The target is a DUF503 domain-containing protein from Proteiniclasticum sediminis, or possibly one domain of it. Its site is a mostly helical surface with an adjoining loop, mixing charged, polar and aromatic side chains.

Target sequence: MIYAGVARIGLRAAYVRSLKEKRSIVLSLKTKVQHQFKVAVAEVEDLNQHQSIVVAVAAVSNERQRVEETLHHILDYIQDNFDVEIVREEINIEQF

The binder is an antibody Fv, numbered sequentially along each chain, and starts as: VH: QVQLVQSGAEVKKPGESVKVSCKASGYTSTRYLLHWVRQAPGQGLEWMGWIWLDDSYTQYNEKFKGRVTITADKSTSTAYMELSSLRSEDTAVYYCARVVYDGDYWGQGTTVTVSS VL: DIQMTQSPSSLSASVGDRVTITCKASQNILNHAAWYQQKPGKAPKLLISSASRLQSGVPSRFSGSGSGTDFTLTISSLQPEDFATYFCQQDLALPYTFGQGTKVEIK

In silico complex, binder last:
Amino acid sequence: MIYAGVARIGLRAAYVRSLKEKRSIVLSLKTKVQHQFKVAVAEVEDLNQHQSIVVAVAAVSNERQRVEETLHHILDYIQDNFDVEIVREEINIEQF
Amino acid sequence: QVQLVQSGAEVKKPGESVKVSCKASGYTSTRYLLHWVRQAPGQGLEWMGWIWLDDSYTQYNEKFKGRVTITADKSTSTAYMELSSLRSEDTAVYYCARVVYDGDYWGQGTTVTVSS
Amino acid sequence: DIQMTQSPSSLSASVGDRVTITCKASQNILNHAAWYQQKPGKAPKLLISSASRLQSGVPSRFSGSGSGTDFTLTISSLQPEDFATYFCQQDLALPYTFGQGTKVEIK
């Protein structure tokens, strides 16, 4: 069976002072997560807000548990590797 | 605060295996990512893989072609790196490390010597 | 794998000198470069992440710059405790890879 999961992740970066500074952080986050976890990542909300970042992450597997584990490890990775606060975490996993 | 303490030096012969331990202390999170990095004498640093201590989620450097196994025992907060089919070029100092946004913590290193 | 190539492999300098070490990535790594210092018999120590982000507790005489494929570590006024080997590293993609190191020696 095919399982696909999407995490909608809300982040607060209180130290960010401009949209230019935010865009740099978003690019860094997207590229590291994509390359290191082999997942799809996109910024999806709050595009014009410099202290609020909302990204979506998508993963697929033949096992539901592996999708869950991947998405949760990505959340933990973001927490450890970026000076951000996770303020929203919405995970949906569907069978196909 | 966070401390990583590794097992002692090892002397091995080609074809044998070595298992190095890394005990983490001084942290409050159960979700703890550790890296393994080695350094041959007079050489640079080589990333071997990483592991999450709480569920043993791992990724490896493919250069080792399945010779490396990284494991964890979350009850003792200890990670292990086992390298099999040792060769003389595996002689190195082996480090465990935790690297976060602002800060890094390294074990003291474990010297593994492979000699015939 | 992404190769990181440092230059020079070694240099001699006097206390107070400005020291520049460069690192070239084999492909575009954006700003995903780090710099480590290592003294003999010791584990590496992270100085700079994300090309230019100075770590807490690292003296301000250390700075990093660059993006894409070309990165630079600068020590603005070399101090006696700065004699060490320096490594660049890319942390964009697995496997993480390091430069071969630059040994900084006192003249």

Every structure and outcome here is a computed prediction, not a laboratory measurement. Each round mutates the parent, the best design so far.

## Round 1

The mutations are heavy-chain Y101->I + light-chain H32->D + light-chain L94->I. Y101 lies along target N81, F82 and D83, with a backbone hydrogen bond to D80. H32 touches target S28, T31 and K32, while L94 meets target Q36.

Predicted affinity rises, and this variant becomes the parent. Both isoleucines keep their predecessors' contacts. Light-chain D32 hydrogen-bonds to target S28 and forms a salt bridge with K32. That charge pairing plausibly helps, though no mutation is tested alone.

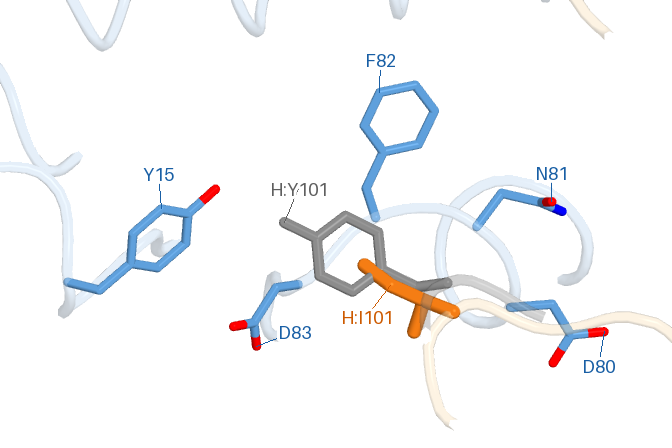
Heavy-chain Y101->I beside target D80 to D83, with the old side chain gray, the new one orange and target residues blue. Each close-up shows one of several predicted models, with close polar atoms joined by dashes; some don't hold up in repeat predictions, and the text doesn't count them.

## Round 2

This round tries heavy-chain Y57->T + light-chain D32->E + light-chain L92->Q. Y57 rests against target F37 and H73, D32 pairs with target K32, and L92 touches target T31.

With these installed, the binder is expected to be far inferior. It has no reliable modeled placement, so new contacts are unknown. Losing an aromatic ring and a greasy leucine together may cost too much packing.

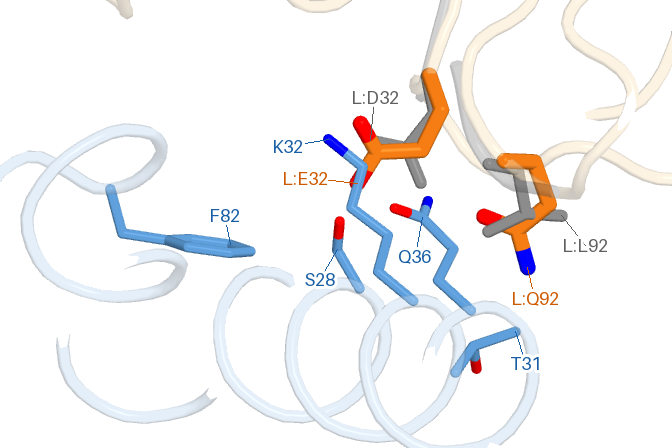
Light-chain D32->E + L92->Q, laid onto the parent's pose near target S28, T31, K32 and Q36.

## Round 3

Next comes heavy-chain D55->K + light-chain D91->G + light-chain A93->R. D55 hydrogen-bonds to target H73 near the like-charged E69, D91 forms a salt bridge with target K32, and A93 touches target H35.

The predicted call is much weaker binding, with no dependable structure. Lysine might seem a good partner for target E69, but any benefit could be swamped by a flexible glycine and a bulky arginine in CDR-L3.

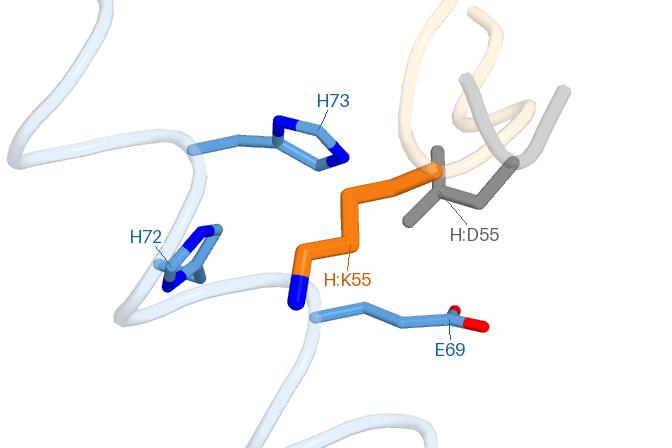
Heavy-chain D55->K, laid onto the parent's pose near target E69, H72 and H73.

## Round 4

The set is heavy-chain D55->S + heavy-chain V100->T + light-chain D32->N + light-chain Q55->L. The aspartates engage target H73 and K32 respectively, V100 leans on target D80, and Q55 has no lasting contact.

Computed binding strength seems level with the parent, which stays. Heavy-chain S55 touches target E69, and T100 still meets D80. Light-chain N32 hydrogen-bonds to target S28 and K32, so a neutral polar group may serve here, unless relieved repulsion at E69 masks a loss.

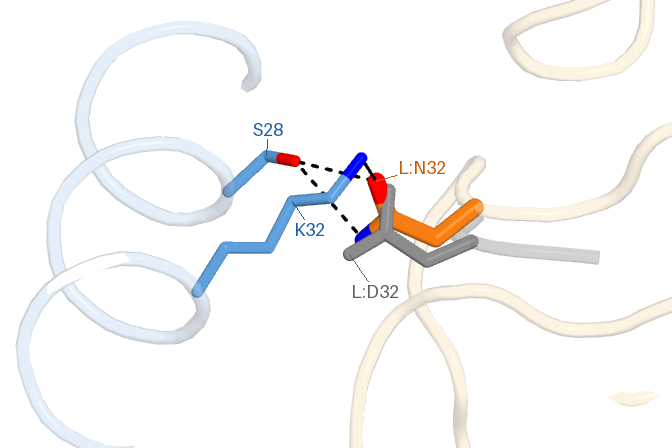
Light-chain D32->N beside target S28 and K32.

## Round 5

Here the mutations are heavy-chain S29->F + heavy-chain V100->T + light-chain Q55->L. Only V100 has a steady target contact, with D80.

The modeled complex suggests unchanged binding, and the parent stays. Heavy-chain T100 keeps that contact, and the other two remain uninvolved. Heavy-chain R31 switches its salt bridge from target D76 to D80, displacing heavy-chain R98 as partner, perhaps an even trade.

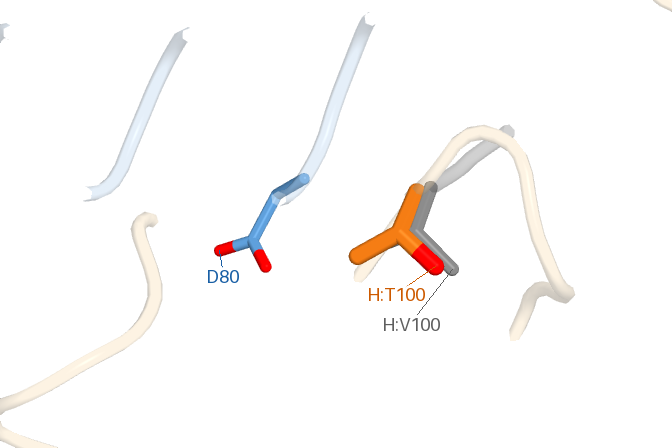
Heavy-chain V100->T beside target D80.

## Round 6

This variant carries heavy-chain D55->Y + light-chain L30->F + light-chain Y96->F. D55 bonds to target H73, L30 lies across target L27, S28 and T31, and Y96 hydrogen-bonds to target Q36.

In the prediction, it falls far short of the parent. Heavy-chain Y55 finds no steady partner, light-chain F30 retains only target L27, and light-chain F96 merely grazes Q36. Phenylalanine lacks tyrosine's hydroxyl, and losing that bond probably contributes.

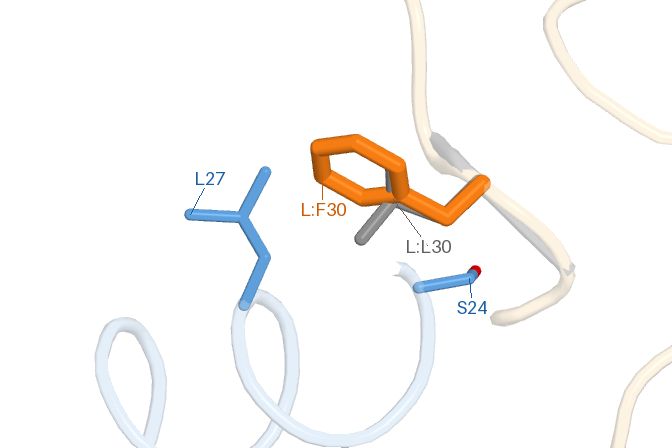
Light-chain L30->F near target S24 and L27, with the parent laid onto the new pose.

## Round 7

The mutations are heavy-chain R31->K + light-chain D91->E + light-chain L92->D. R31 and D91 form salt bridges with target D76 and K32 respectively, and L92 touches target T31.

Predicted affinity falls sharply, and the complex cannot be placed with confidence. Two swaps preserve charge but alter geometry, while the third puts an acid at a packing position. Any of them could be responsible.

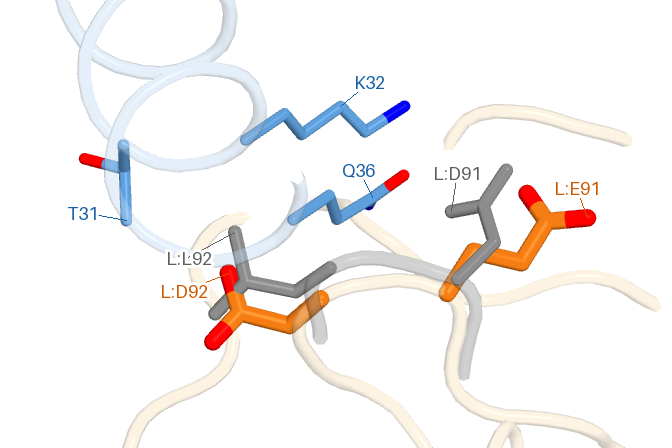
Light-chain L92->D + D91->E, laid onto the parent's pose near target T31, K32 and Q36.

## Round 8

Next is heavy-chain R98->S + light-chain I94->T + light-chain Y96->P. R98 pairs with target D80, while I94 and Y96 both contact target Q36.

The model expects a far inferior binder and settles on no trustworthy arrangement. Serine cannot form a salt bridge, and proline cannot replace the tyrosine's hydrogen bond, so two anchors probably go at once.

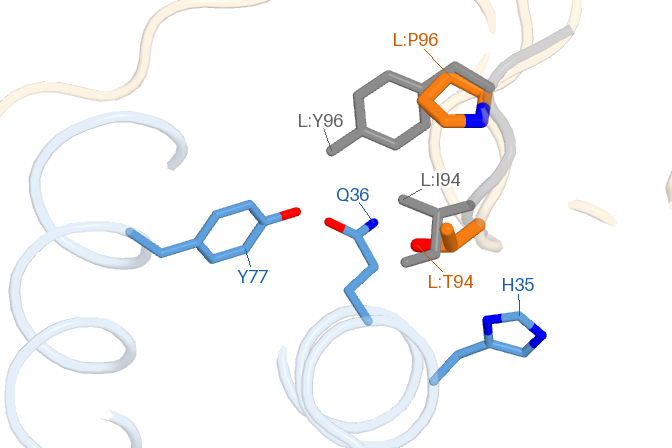
Light-chain I94->T + Y96->P, laid onto the parent's pose near target H35, Q36 and Y77.

## Round 9

This round tries heavy-chain W52->N + light-chain L92->Y + light-chain Y96->T. W52 spans target H73, D76 and Y77, L92 meets target T31, and Y96 bonds to target Q36.

The predicted call is greatly reduced binding, with the docking uncertain. Asparagine offers little of tryptophan's broad surface, and threonine's hydroxyl probably cannot reach as far as tyrosine's.

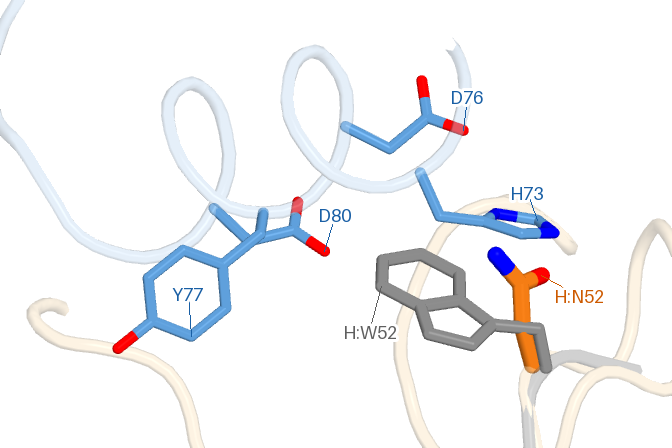
Heavy-chain W52->N, laid onto the parent's pose near target H73, D76, Y77 and D80.

## Round 10

The set is heavy-chain R31->T + heavy-chain D54->N + light-chain D91->E + light-chain L92->I. R31 pairs with target D76, D54 brushes target H73, and D91 and L92 meet target K32 and T31, their backbones bonding to Q36.

Computed binding strength is far below the parent's, and no convincing complex emerges. Threonine removes the charge facing target D76, and even isoleucine may fit differently from leucine, but these effects cannot be separated.

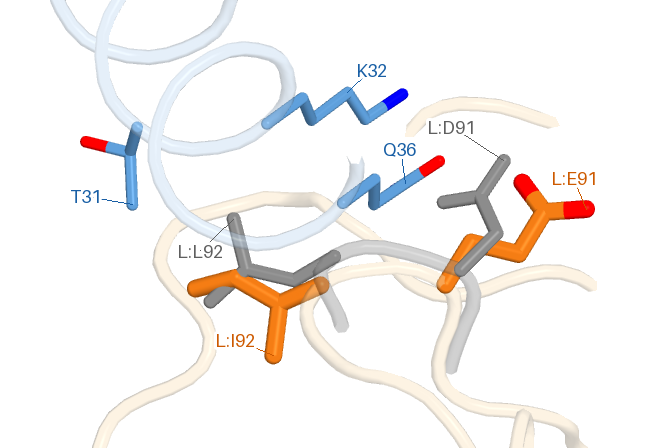
Light-chain L92->I + D91->E, laid onto the parent's pose near target T31, K32 and Q36.

## Round 11

Here the light chain takes L30->Q + D91->L + A93->H + I94->Y. L30 covers target L27, S28 and T31, and the other three contact target K32, H35 and Q36 respectively.

Modeling suggests much looser binding, without a clear orientation. A polar group facing target L27, a greasy one facing K32 and two added rings could each disturb the fit.

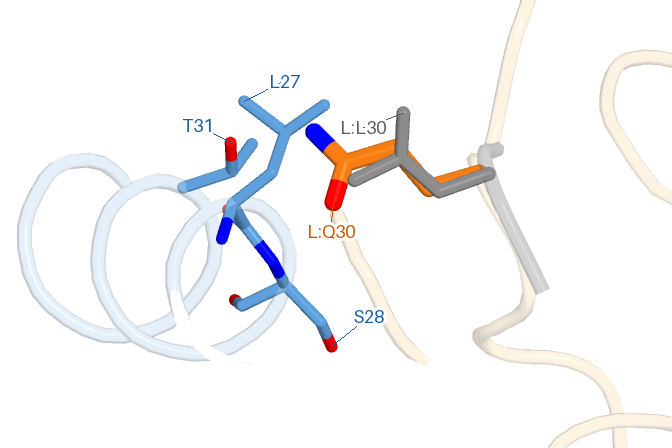
Light-chain L30->Q, laid onto the parent's pose near target L27, S28 and T31.

## Round 12

The mutations are heavy-chain D55->E + heavy-chain V100->T + heavy-chain D102->N + light-chain Q55->L. D55 bonds to target H73 close to E69, V100 touches target D80, and the others make no steady contact.

The binder is predicted to outbind the parent and replaces it. Heavy-chain E55 no longer engages the target, and T100 keeps D80. N102 and light-chain L55 stay uninvolved. Heavy-chain R31 gains packing with target H73 and D76, though two light-chain backbone bonds to Q36 disappear.

Heavy-chain V100->T and light-chain Q55->L appear in two level rounds, which points tentatively to the other mutations. Less repulsion from this acidic stretch of the target is one possible reason.

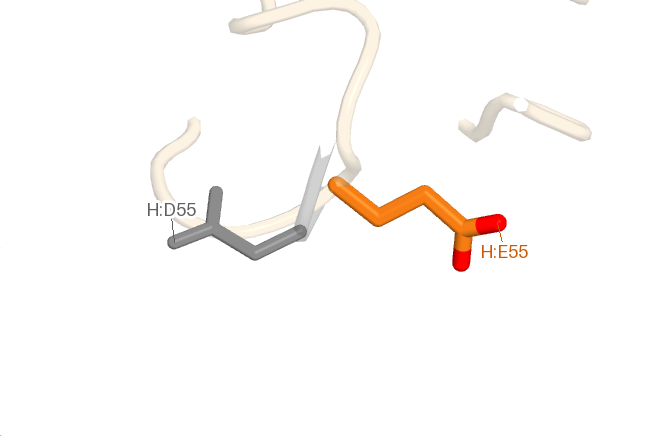
Heavy-chain D55->E, with the parent laid onto the new pose and no target residue close enough to draw.

## Round 13

This variant carries heavy-chain E55->D + light-chain D32->F + light-chain I94->L. E55 has no steady partner, D32 engages target S28 and K32, and I94 now touches target H35.

Predicted affinity falls relative to the parent. Heavy-chain D55 regains its bond to target H73 but again sits near E69. Light-chain L94 meets target Q36, and light-chain F32 lies against target S28, K32 and F82 without polar bonds. Renewed repulsion and the lost pairing with K32 may both count.

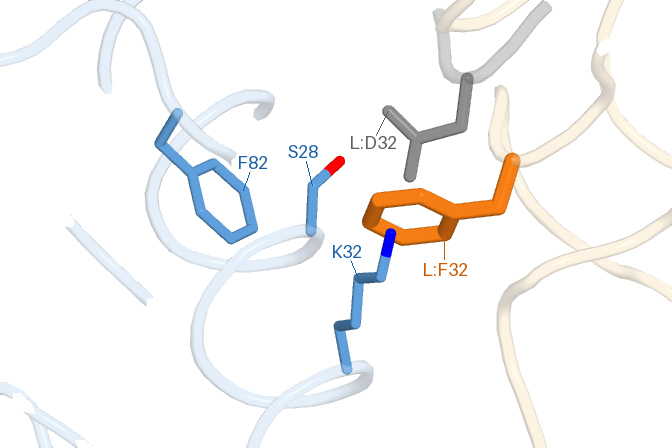
Light-chain D32->F beside target S28, K32 and F82.

## Round 14

Next comes heavy-chain Y32->R + light-chain D91->E + light-chain L92->Y + light-chain I94->V. Y32 skims target D80, and the light-chain residues contact target K32, T31 and H35 respectively.

The expected result is a far inferior binder. Heavy-chain R32 gains a salt bridge with target D76, while light-chain E91 trades its bridge with target K32 for a backbone bond. Y92 and V94 keep their partners. These contacts do not explain so large a drop.

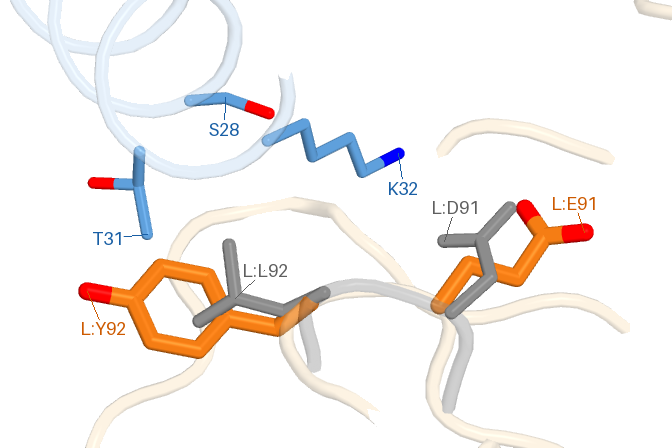
Light-chain L92->Y + D91->E beside target S28, T31 and K32.

## Round 15

The set is heavy-chain Y57->F + light-chain D91->Q + light-chain I94->V. Y57 touches target F37, T70 and H73, hydrogen-bonding to T70. D91 pairs with target K32, and I94 meets target H35.

The predicted call is enhanced binding, and this becomes the parent. Heavy-chain F57 keeps all three neighbors and adds target R66. Heavy-chain S56 gains a backbone bond to R66, and heavy-chain Q59 engages target H35 and Q36. Light-chain Q91 makes a backbone bond to target K32, while V94 loses contact.

Better seating of CDR-H2 may underlie the gain. The salt bridge from light-chain position 91 appears dispensable, perhaps because light-chain D32 still supplies one.

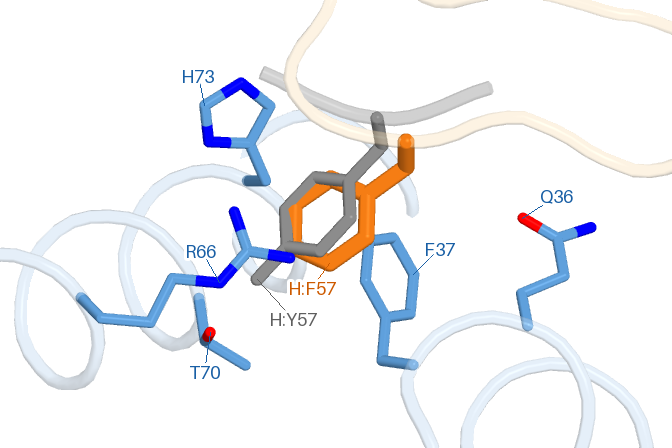
Heavy-chain Y57->F among target Q36, F37, R66, T70 and H73.

## Round 16

The light chain takes L30->W + R53->K + L92->Q. L30 rests on target L27 and S28, R53 pairs with target D83, and L92 touches target T31.

Computed binding strength is much lower than the parent's. Light-chain W30 adds target S24 and K53 keeps the salt bridge, but Q92 only skirts the target. Heavy-chain Q59 also loses its contacts. Every variant replacing light-chain L92 fares badly, suggesting its fit matters, although it never changes alone.

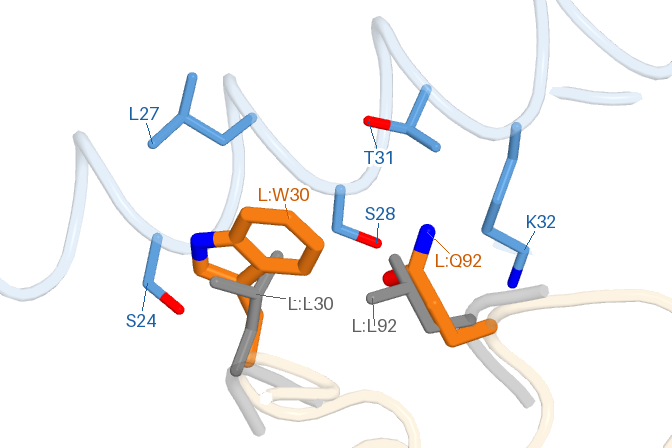
Light-chain L30->W + L92->Q beside target S24, L27, S28, T31 and K32.

## Round 17

The heavy chain takes S56->A + F57->I + R98->D + V99->L. S56 bonds to target R66 and H73, F57 contacts target F37, R66, T70 and H73, R98 pairs with target D80, and V99 grazes target N81.

The modeled complex suggests far looser binding. Heavy-chain A56, I57 and D98 all lose steady contact, and L99 remains marginal. Removing a hydroxyl and a ring while turning attraction to target D80 into possible repulsion likely explains the drop.

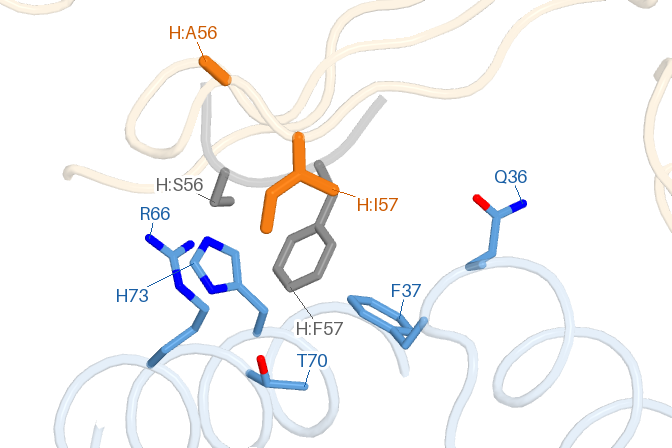
Heavy-chain F57->I + S56->A near target Q36, F37, R66, T70 and H73.

## What this target wants

The best design comes from round 15 and also carries the mutations of rounds 1 and 12. It has a confidently modeled interface and is predicted to bind far better than the start.

Final sequence: VH: QVQLVQSGAEVKKPGESVKVSCKASGYTSTRYLLHWVRQAPGQGLEWMGWIWLDESFTQYNEKFKGRVTITADKSTSTAYMELSSLRSEDTAVYYCARVTINGDYWGQGTTVTVSS VL: DIQMTQSPSSLSASVGDRVTITCKASQNILNDAAWYQQKPGKAPKLLISSASRLLSGVPSRFSGSGSGTDFTLTISSLQPEDFATYFCQQQLAVPYTFGQGTKVEIK

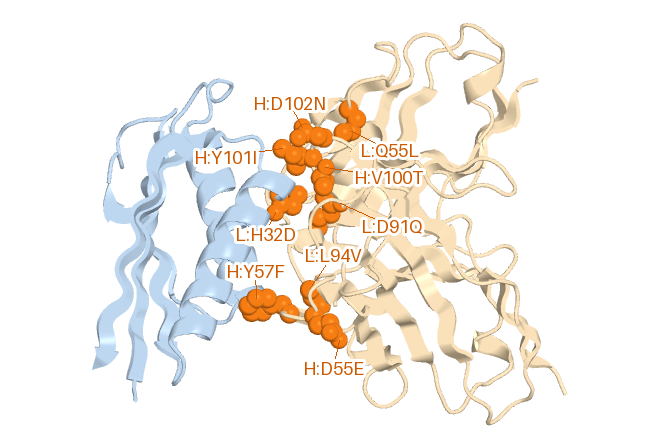
The final complex, with the target pale blue, the binder pale orange and side chains that differ from the start as orange spheres.

On the heavy chain, the predictions favor aromatic W52 and F57 over the target surface around F37 and H73, with polar D54 and S56 bonding to H73. They favor arginines at 31 and 98 facing target D76 and D80. Isoleucine at 101 is enough to follow the target's loop while keeping the backbone bond to D80.

On the light chain, they favor leucines at 30 and 92 against target L27 and T31, and tyrosine at 96 bonding to target Q36. Position 32 suits a short acid or amide facing target S28 and K32. Position 91 accepts glutamine, and R53 pairs with target D83.

The predictions argue against shrinking the heavy-chain aromatics, removing those arginines, returning aspartate to heavy-chain 55 near target E69, or replacing light-chain L30, L92 or Y96. Because mutations always arrive in groups, each preference remains an inference.